Side-chain changes in an antibody Fv modelled against a DUF3219 family protein

The target was a DUF3219 family protein from Bacillus, possibly a single domain of it.

Target sequence: MELLELNGVRLKMYDCKESAGKNGRVISFILKVTSETYHDIAVLLYEKTFEIKVPKRGLDFRGKITNYYTSVTNLYNKDETGDFFVEMTEI

Starting Fv, numbered sequentially along each chain: VH: QVQLVQSGAEVKKPGSSVKVSCKASGGIFNLYTISWVRQAPGQGLEWMGGIDLLIDKVNYAQKFQGRVTITADESTSTAYMELSSLRSEDTAVYYCARNFFLFPYFDFWGQGTLVTVSS VL: DIQMTQSPSSLSASVGDRVTITCRASQSIGKYLNWYQQKPGKAPKLLIYAASSLHSGVPSRFSGSGSGTDFTLTISSLQPEDFATYYCQQLIRNISTFGQGTKVEIK

Computed backbone of the complex, before any changes:
């Protein structure tokens, strides 16, 4: 678990991986999504482009979402957590 | 209130193209995928493809690759499906349907657009 | 493409009967399996998502089960409004396929 900042919003991320893409840095990670948090995550991701900061890794760059996957879960059940895999690429 | 409203029925000749629209109201804001599903008379549902507005990516079913083009206009909240080189077996009702990017199921469907291909 | 095979293609049943419909995926799809009901002249309607979760407003007589490749839709006590065609669907990474459908008819 590491701190991620997207447009100033602090999130807990898991399994963070860095690589290099065609136009710069690529970062992938997992966000945990619950019935209580998915709306806030959706509102954030609607912005489509991000100032991405990962303080532990010294990352500070601008990027966009290039790929994602979700686990299938019943978010109407309290205490259920879904996994949201996200890939972001520097622009 | 979420609605998907499709363009009206069309009659087309073999070899031509058709473009069907699907206007979303109640706010498609880049957080949805819009898919196209057709159903020939007496037949089952057939997924043709979809456009993911969060990442601007289009996926096509293998069967329709090369004949179908799916686009969207975010300013009008409208998705489009164009099918080319029409044949009589393309006579079908064409539906649009959506899923929220976190929820891999179609929660809302358009009313359907009948496309009839005949000489 | 992942292939979805439904069985039976059709069935006849009486009001009150227990109805079971199966769906098999050509490869593991985890719980990425949905069920839809369609009546003539209407768009499909979501019943079950994530293999077993009831969509809002769906009667509790509908249930789903399964994981991996084998999935089941059950109607515990068939009602007159349940005569329809049922479809399973996989939707993974924005790519989808439907089963061929199961028509449930009144006996």
């Amino acid at each position: 678990m590491e701190l991620l900042e997207l447009n100033g919003v602090r999130l807990k991320m898991y399994d963070c991986k860095e690589s290099a893409g065609k136009n710069g840095r690529v970062i992938s990670f997992i966000l945990k999504v619950t019935s209580e948090t998915y709306h806030d995550i959706a509102v954030l991701l609607y912005e489509k482009t991000f100032e991405i900061k990962v303080p532990k890794r010294g990352l500070d760059f601008r990027g966009k979402i290039t790929n994602y996957y979700t686990s299938v879960t019943n978010l109407y059940n309290k205490d259920e957590t879904g996994d949201f895999f996200v890939e972001m690429t520097e622009i | 209130q979420v609605q998907l409203v499709q363009s009206g029925a069309e009659v087309k000749k073999p070899g031509s193209s058709v473009k069907v629209s699907c206007k979303a109201s109640g706010g498609i804001f880049n957080l949805y995928t819009i898919s196209w599903v057709r159903q020939a008379p007496g037949q089952g549902l057939e997924w043709m493809g979809g456009i993911d507005l969060l990442i601007d990516k289009v996926n096509y079913a293998q069967k329709f690759q090369g004949r179908v083009t799916i686009t969207a206009d975010e300013s009008t909240s409208t998705a489009y499906m164009e099918l080319s080189s029409l044949r009589s077996e393309d006579t079908a009702v064409y539906y649009c349907a959506r899923n929220f990017f976190l929820f891999p199921y179609f929660d809302f469907w358009g009313q359907g657009t009948l496309v009839t291909v005949s000489s | 493409d992942i292939q979805m095979t439904q069985s039976p293609s059709s069935l006849s049943a009486s009001v009150g009967d227990r109805v079971t419909i199966t769906c098999r995926a050509s490869q593991s799809i985890g719980k990425y399996l949905n069920w839809y009901q369609q009546k003539p002249g209407k768009a499909p309607k979501l019943l079950i998502y994530a293999a077993s979760s009831l969509h809002s407003g769906v009667p509790s007589r509908f249930s789903g089960s399964g994981s991996g490749t084998d999935f089941t839709l059950t109607i515990s006590s068939l009602q007159p409004e349940d005569f329809a065609t049922y479809y399973c669907q996989q939707l993974i990474r924005n790519i989808s396929t439907f089963g061929q459908g199961t028509k449930v008819e009144i006996k």

All structures and binding outcomes below were computed, and none was measured.

1. The first step made VH L102F, VL Y49W and VL A50K in the starting design, which served as the template. VH Leu102, in CDR-H3, lay against target Tyr38 and Phe84, framework VL Tyr49 hydrogen-bonded to target Asn74 and touched Tyr76, and VL Ala50 grazed target Val72 and Thr73. The variant came out behind in the prediction. It had no reliable placement, so contacts could not show which enlargement was costly.

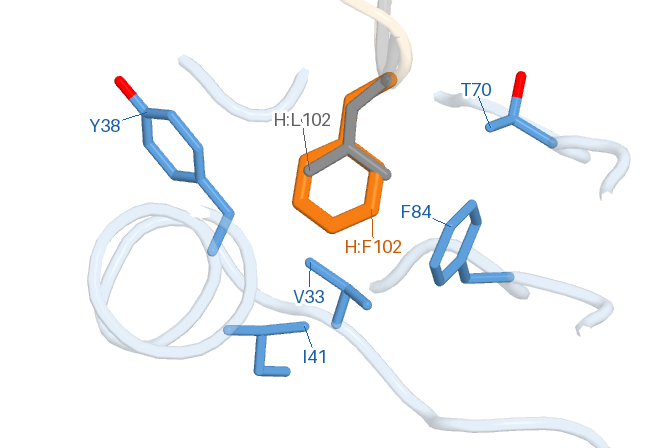
VH L102F near target Tyr38 and Phe84, with the old side chain gray, the new one orange and target residues blue. These views use one predicted model apiece and draw its polar contacts as dashes; a bond that most other predictions lack is treated as absent in the text.

2. VL Y49W was next paired with VH Y105E, at a position without steady target contact. By the model, binding was about as likely as before, and the template stayed. VL Trp49 touched target Asn74, but the hydrogen bonds from VL Tyr49 and Ser53 to that residue disappeared. New contacts, including a backbone hydrogen bond from VH Leu102 to target Thr70, may have compensated.

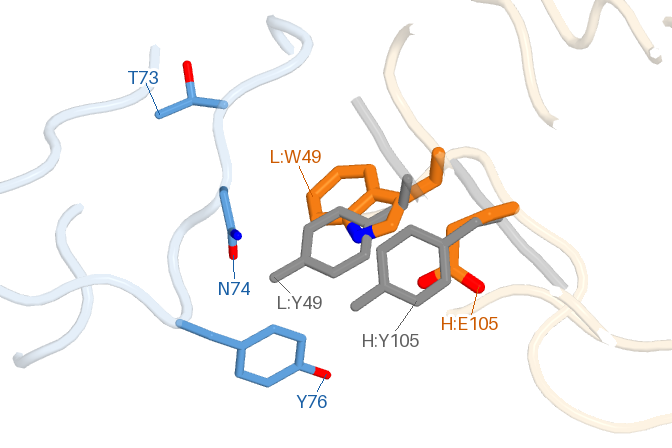
VL Y49W and VH Y105E, with target Thr73, Asn74 and Tyr76.

3. This step combined VH I55S, VH F103E and VL Y49S. VH Ile55, in CDR-H2, rested on target strand residues Ile65, Thr66 and Tyr68, and VH Phe103 on target Tyr38 and Leu75. The model rated the variant less likely to bind and could not position it with confidence. Replacing large hydrophobic groups with polar ones probably removed useful packing.

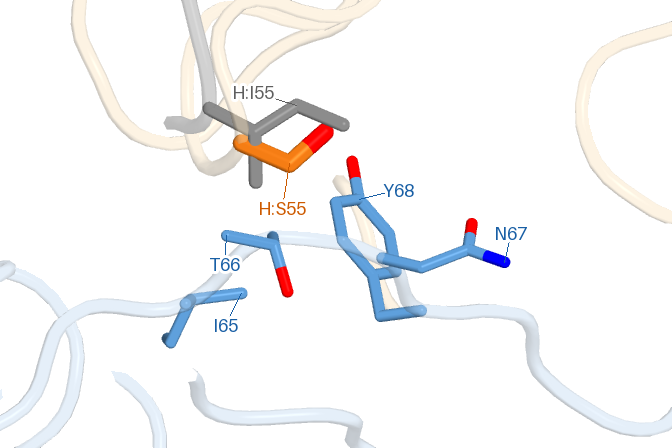
VH I55S beside target Ile65, Thr66 and Tyr68.

4. Isoleucine entered through VH F29I, T33I and L102I. VH Phe29 had no steady target contact, Thr33 brushed target Tyr68, and Leu102 met target Tyr38 and Phe84. This design fell behind in the prediction. Although VH Ile102 added target Thr70, VH Leu54 left target Leu45 and VH Asp56 lost its salt bridge to target Lys48, suggesting an indirect disturbance of CDR-H2.

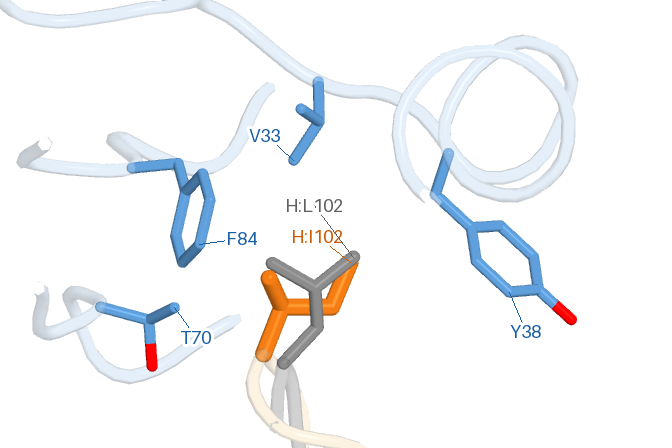
VH L102I among target Tyr38, Thr70 and Phe84.

5. The changes were VH N30Y, VH F103I and VL N94I. VH Asn30 touched target Tyr46 and Lys48, VH Phe103 touched target Tyr38 and Leu75, and VL Asn94 hydrogen-bonded to target Tyr68. Binding became far less likely, by the model, with no dependable complex. Isoleucine cannot make asparagine's side-chain hydrogen bond, though that was only one possible cause.

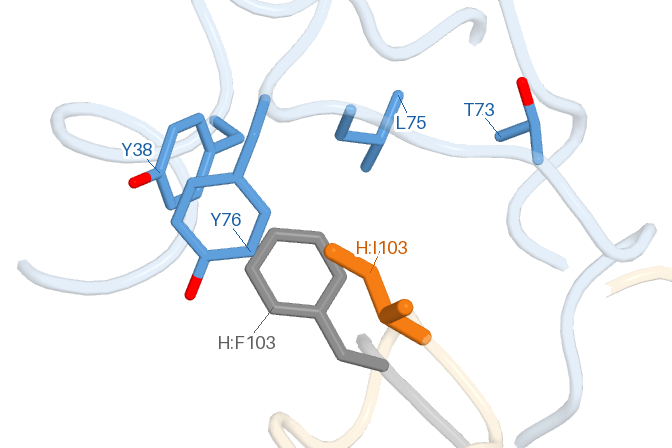
VH F103I near target Tyr38 and Leu75.

6. VH L102I returned alongside VH D56W and VL R93F. VH Asp56 formed the salt bridge to target Lys48, and VL Arg93, in CDR-L3, lay along target Tyr69. The prediction put this variant far behind and left its position uncertain. Exchanging charged residues for bulky rings may have cost both the ion pair and the fit.

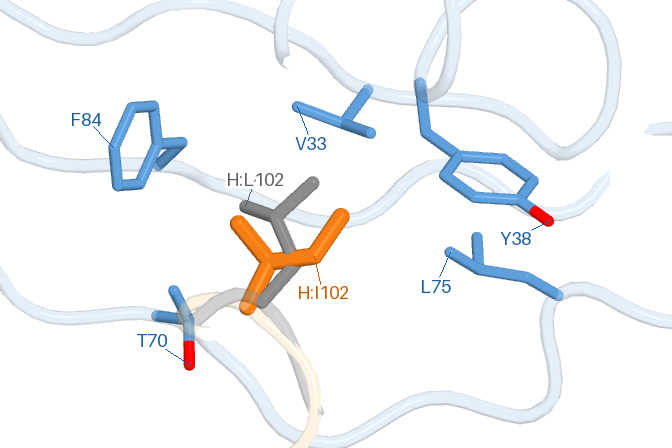
VH L102I, laid onto the template's pose, near target Tyr38 and Phe84.

7. VH L102F was combined with VL Y49E, replacing the leucine against target Tyr38 and Phe84 and the tyrosine against target Asn74 and Tyr76. The result was far less likely to bind, by the model, and had no trustworthy pose. Glutamate may have been a poor substitute for an aromatic ring, but its effect was not isolated.

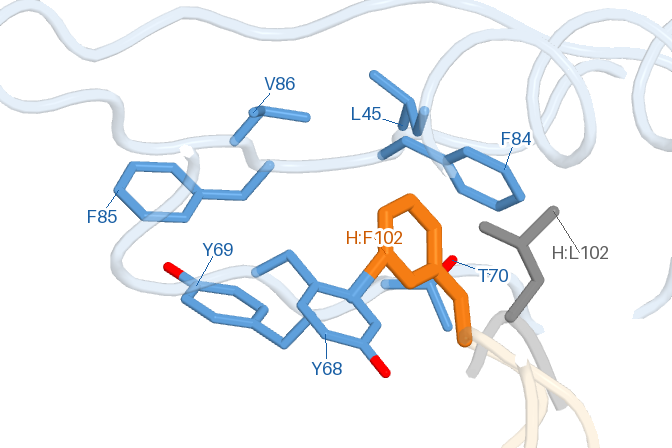
VH L102F with target Leu45, Tyr68 and Phe84.

8. This step joined VH L102F to VH F101P and VL Y32Q. VH Phe101 contacted target Ala42, Leu45, Tyr68 and Phe84, while VL Tyr32 touched target Thr70 and Ser71 and hydrogen-bonded to the Thr70 backbone. The variant came out ahead in the prediction and became the template.

The pose shifted. VH Pro101 lay against target Tyr46 and Tyr68, its backbone hydrogen-bonding to Tyr46, and VH Phe102 reached target Leu45, Tyr68, Phe84 and Val86. VL Gln32 kept the backbone bond, and VL Arg93 gained a hydrogen bond to target Tyr69. Phe102 had apparently taken over much of Phe101's site. The compact proline may have made room for it, which would fit steps 1 and 7, where both rings were present.

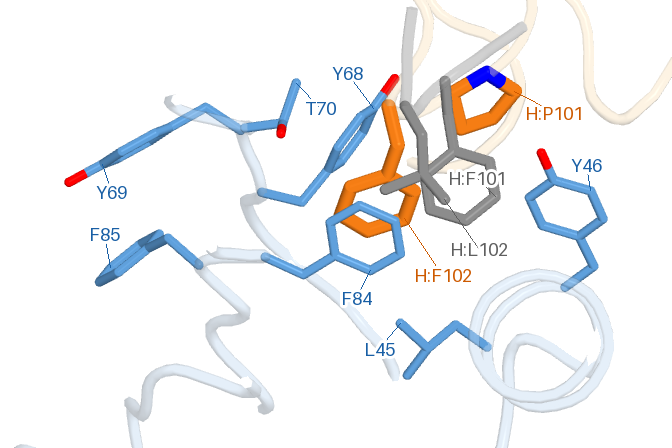
VH F101P and L102F near target Leu45, Tyr46, Tyr68 and Phe84.

9. VH L31P, D52Y and F102I followed. VH Leu31 touched target Tyr46 and Lys48, Asp52 hydrogen-bonded to target Tyr68, and Phe102 occupied its new hydrophobic site. The design landed far behind in the prediction, without a credible placement. Losing the ring or the aspartate's bond could have contributed, as could proline's constraint on CDR-H1.

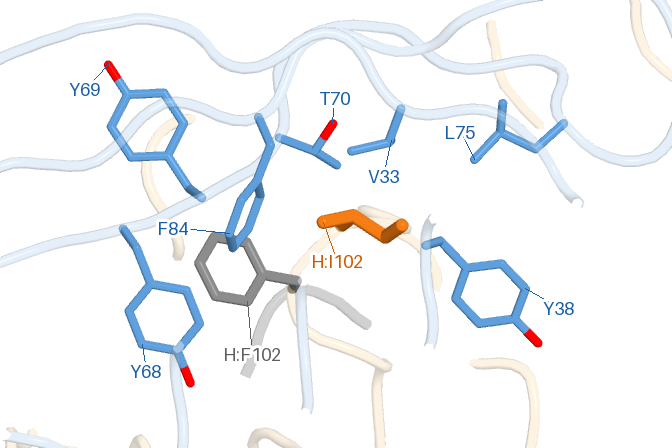
VH F102I near target Tyr68 and Phe84.

10. The next set was VH F100S, VH F102L and VL R93L. VH Phe100 only skimmed target Tyr46, whereas VH Phe102 sat against target Leu45, Tyr68, Phe84 and Val86, and VL Arg93 bonded to target Tyr69. The model found binding much less likely and settled on no pose. Leucine at VH 102 perhaps underfilled the site once Phe101 was gone.

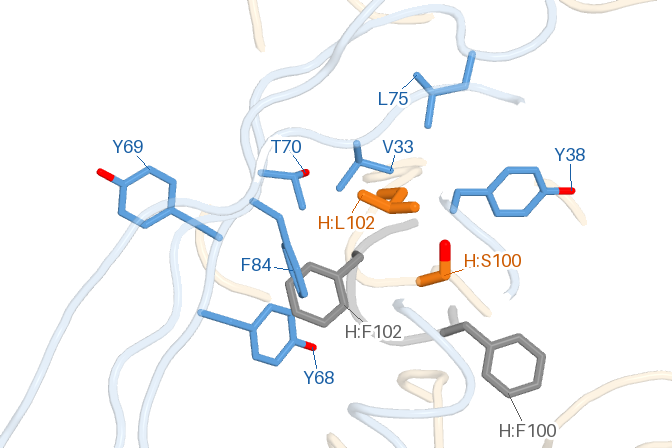
VH F102L and F100S, with target Tyr68, Thr70 and Phe84.

11. VH L31I was made with VL K31N and A50K. VH Leu31 met target Tyr46 and Lys48, VL Lys31 had no steady contact, and VL Ala50 grazed target Thr73 and Asn74. This variant was more likely to bind, by the model, and replaced the template. VH Ile31 kept leucine's partners, VL Asn31 approached target Val72 and Asn74, VL Lys50 rested on Val72, and VH Phe102 added target Thr70. Fuller coverage of the target loop may have helped, and A50K, also present in step 1, was evidently tolerable here.

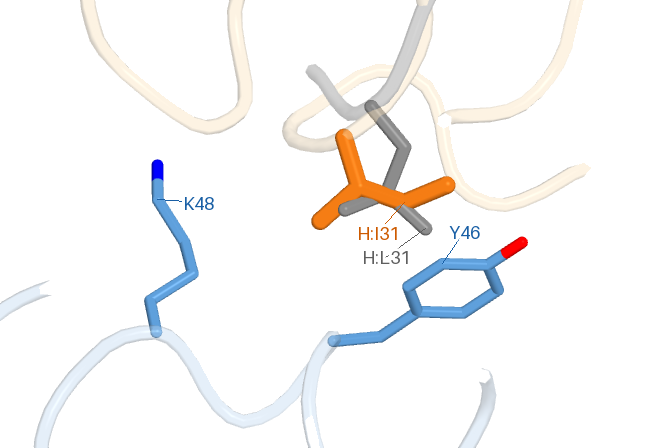
VH L31I beside target Tyr46 and Lys48.

12. This step made VH I55M, VH F102S and VL Y49V. VH Ile55 covered target Ile65, Thr66 and Tyr68, VH Phe102 filled the site around target Phe84, and VL Tyr49 no longer had steady contact. In the prediction the variant trailed by a wide margin and could not be placed reliably. Serine plausibly left the hydrophobic site empty.

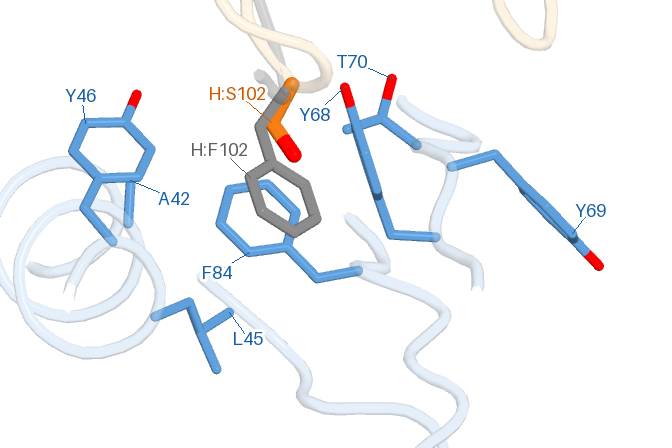
VH F102S, laid onto the template's pose, among target Leu45, Tyr68 and Phe84.

13. VH P101F and F102L restored the original CDR-H3, accompanied by VL R93G. The outgoing proline and arginine hydrogen-bonded to target Tyr46 and Tyr69 respectively, and the outgoing phenylalanine lay by target Phe84. Binding was far less likely, by the model, and the pose was unresolved. Because the starting design had tolerated this CDR-H3, the missing arginine or the intervening changes probably mattered too.

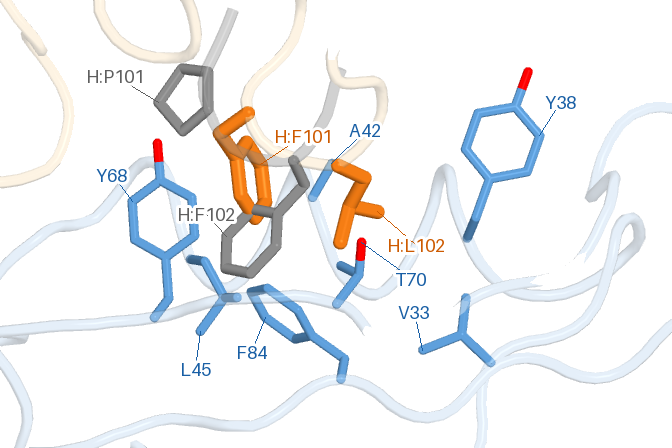
VH P101F and F102L near target Leu45, Tyr68 and Phe84.

14. The changes were VH N30M, L54I and I55Y. The backbone of VH Asn30 hydrogen-bonded to target Lys48, Leu54 touched target Lys48 and Tyr68, and Ile55 lay on the target strand from Ile65 to Tyr68. The variant came out far behind in the prediction, with no convincing complex. Altered branching and a larger ring may have spoiled the fit of CDR-H2.

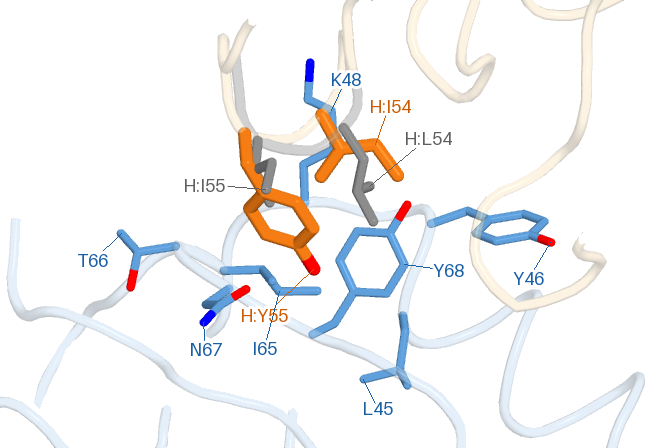
VH L54I and I55Y, laid onto the template's pose, near target Lys48, Ile65 and Tyr68.

15. VH I28N and VL S52Q replaced residues without steady target contact. The prediction placed this design ahead, and it became the template. VH Asn28 stayed off the target, but VL Gln52 reached target Tyr76, presumably through its greater length. VH Leu54 regained target Ile65, VH Ile55 added target Asn67, and VL Gln32 hydrogen-bonded to target Thr70. Neither change could be credited alone.

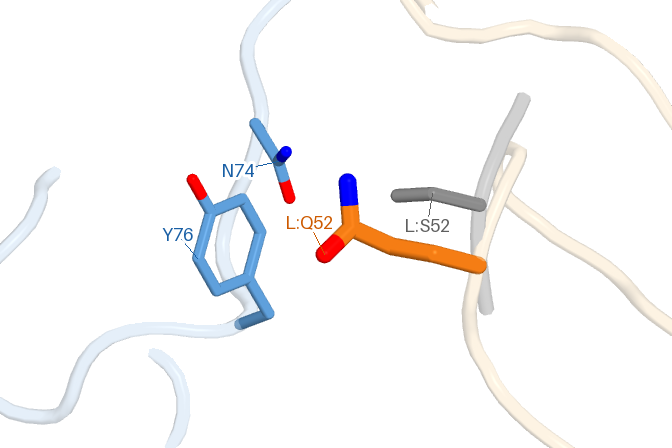
VL S52Q near target Asn74 and Tyr76.

16. VH F100D was paired with VL Q32L. VH Phe100 now lay against target Tyr46, and VL Gln32 touched target Val72 besides bonding to Thr70. The model judged the variant less likely to bind. VH Asp100 only brushed Tyr46, VL Leu32 touched Thr70 without a hydrogen bond, and CDR-H2 lost contacts with target Tyr46, Ile65 and Asn67. Each position seemed to have lost the chemistry that suited its partner.

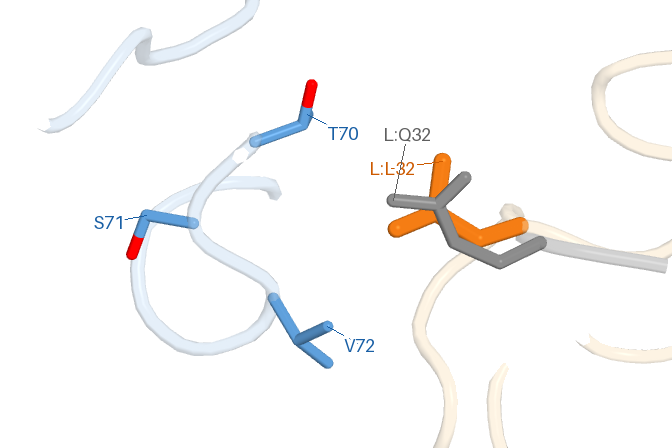
VL Q32L beside target Thr70, Ser71 and Val72.

The best design was that of step 15, which came out far ahead of the start in the prediction, with a confidently modelled interface. It carried VH I28N, L31I, F101P and L102F, and VL K31N, Y32Q, A50K and S52Q.

Final sequence: VH: QVQLVQSGAEVKKPGSSVKVSCKASGGNFNIYTISWVRQAPGQGLEWMGGIDLLIDKVNYAQKFQGRVTITADESTSTAYMELSSLRSEDTAVYYCARNFPFFPYFDFWGQGTLVTVSS VL: DIQMTQSPSSLSASVGDRVTITCRASQSIGNQLNWYQQKPGKAPKLLIYKAQSLHSGVPSRFSGSGSGTDFTLTISSLQPEDFATYYCQQLIRNISTFGQGTKVEIK

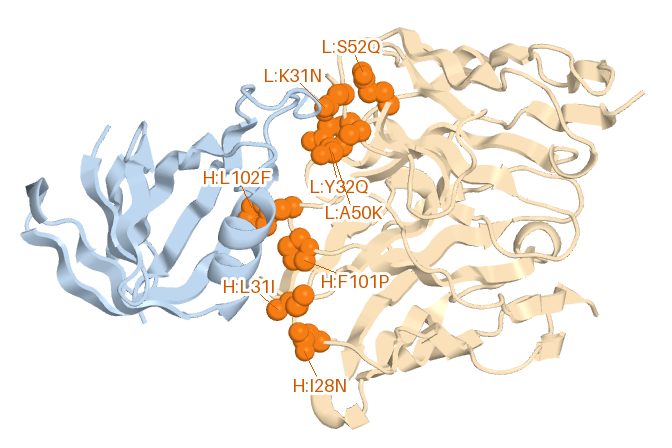
The final complex, with the target pale blue, the binder pale orange and the side chains that differ from the start as orange spheres.

The predictions favored an aromatic ring at VH 102, next to a compact Pro101, filling the site formed by target Ala42, Leu45, Tyr68, Thr70 and Phe84. They favored further rings at VH 100 against target Tyr46 and VH 103 against target Tyr38, His39 and Ala42. Aliphatic side chains at VH 31, 54 and 55 suited target Tyr46, Lys48 and the strand from Ile65 to Tyr68. Polar partners completed the interface: VH Asp52 for target Tyr68, VL Arg93 for Tyr69, VL Gln32 for Thr70, VL Asn31 for the Thr73 backbone, VL Gln52 against Tyr76, and the VH 30 and 53 backbones for Lys48. The predictions disfavored designs with rings at both VH 101 and 102, a smaller residue at 102 beside Pro101, polar replacements for the packing residues, or hydrophobic replacements for the hydrogen-bonding ones, although every such change was tested together with others.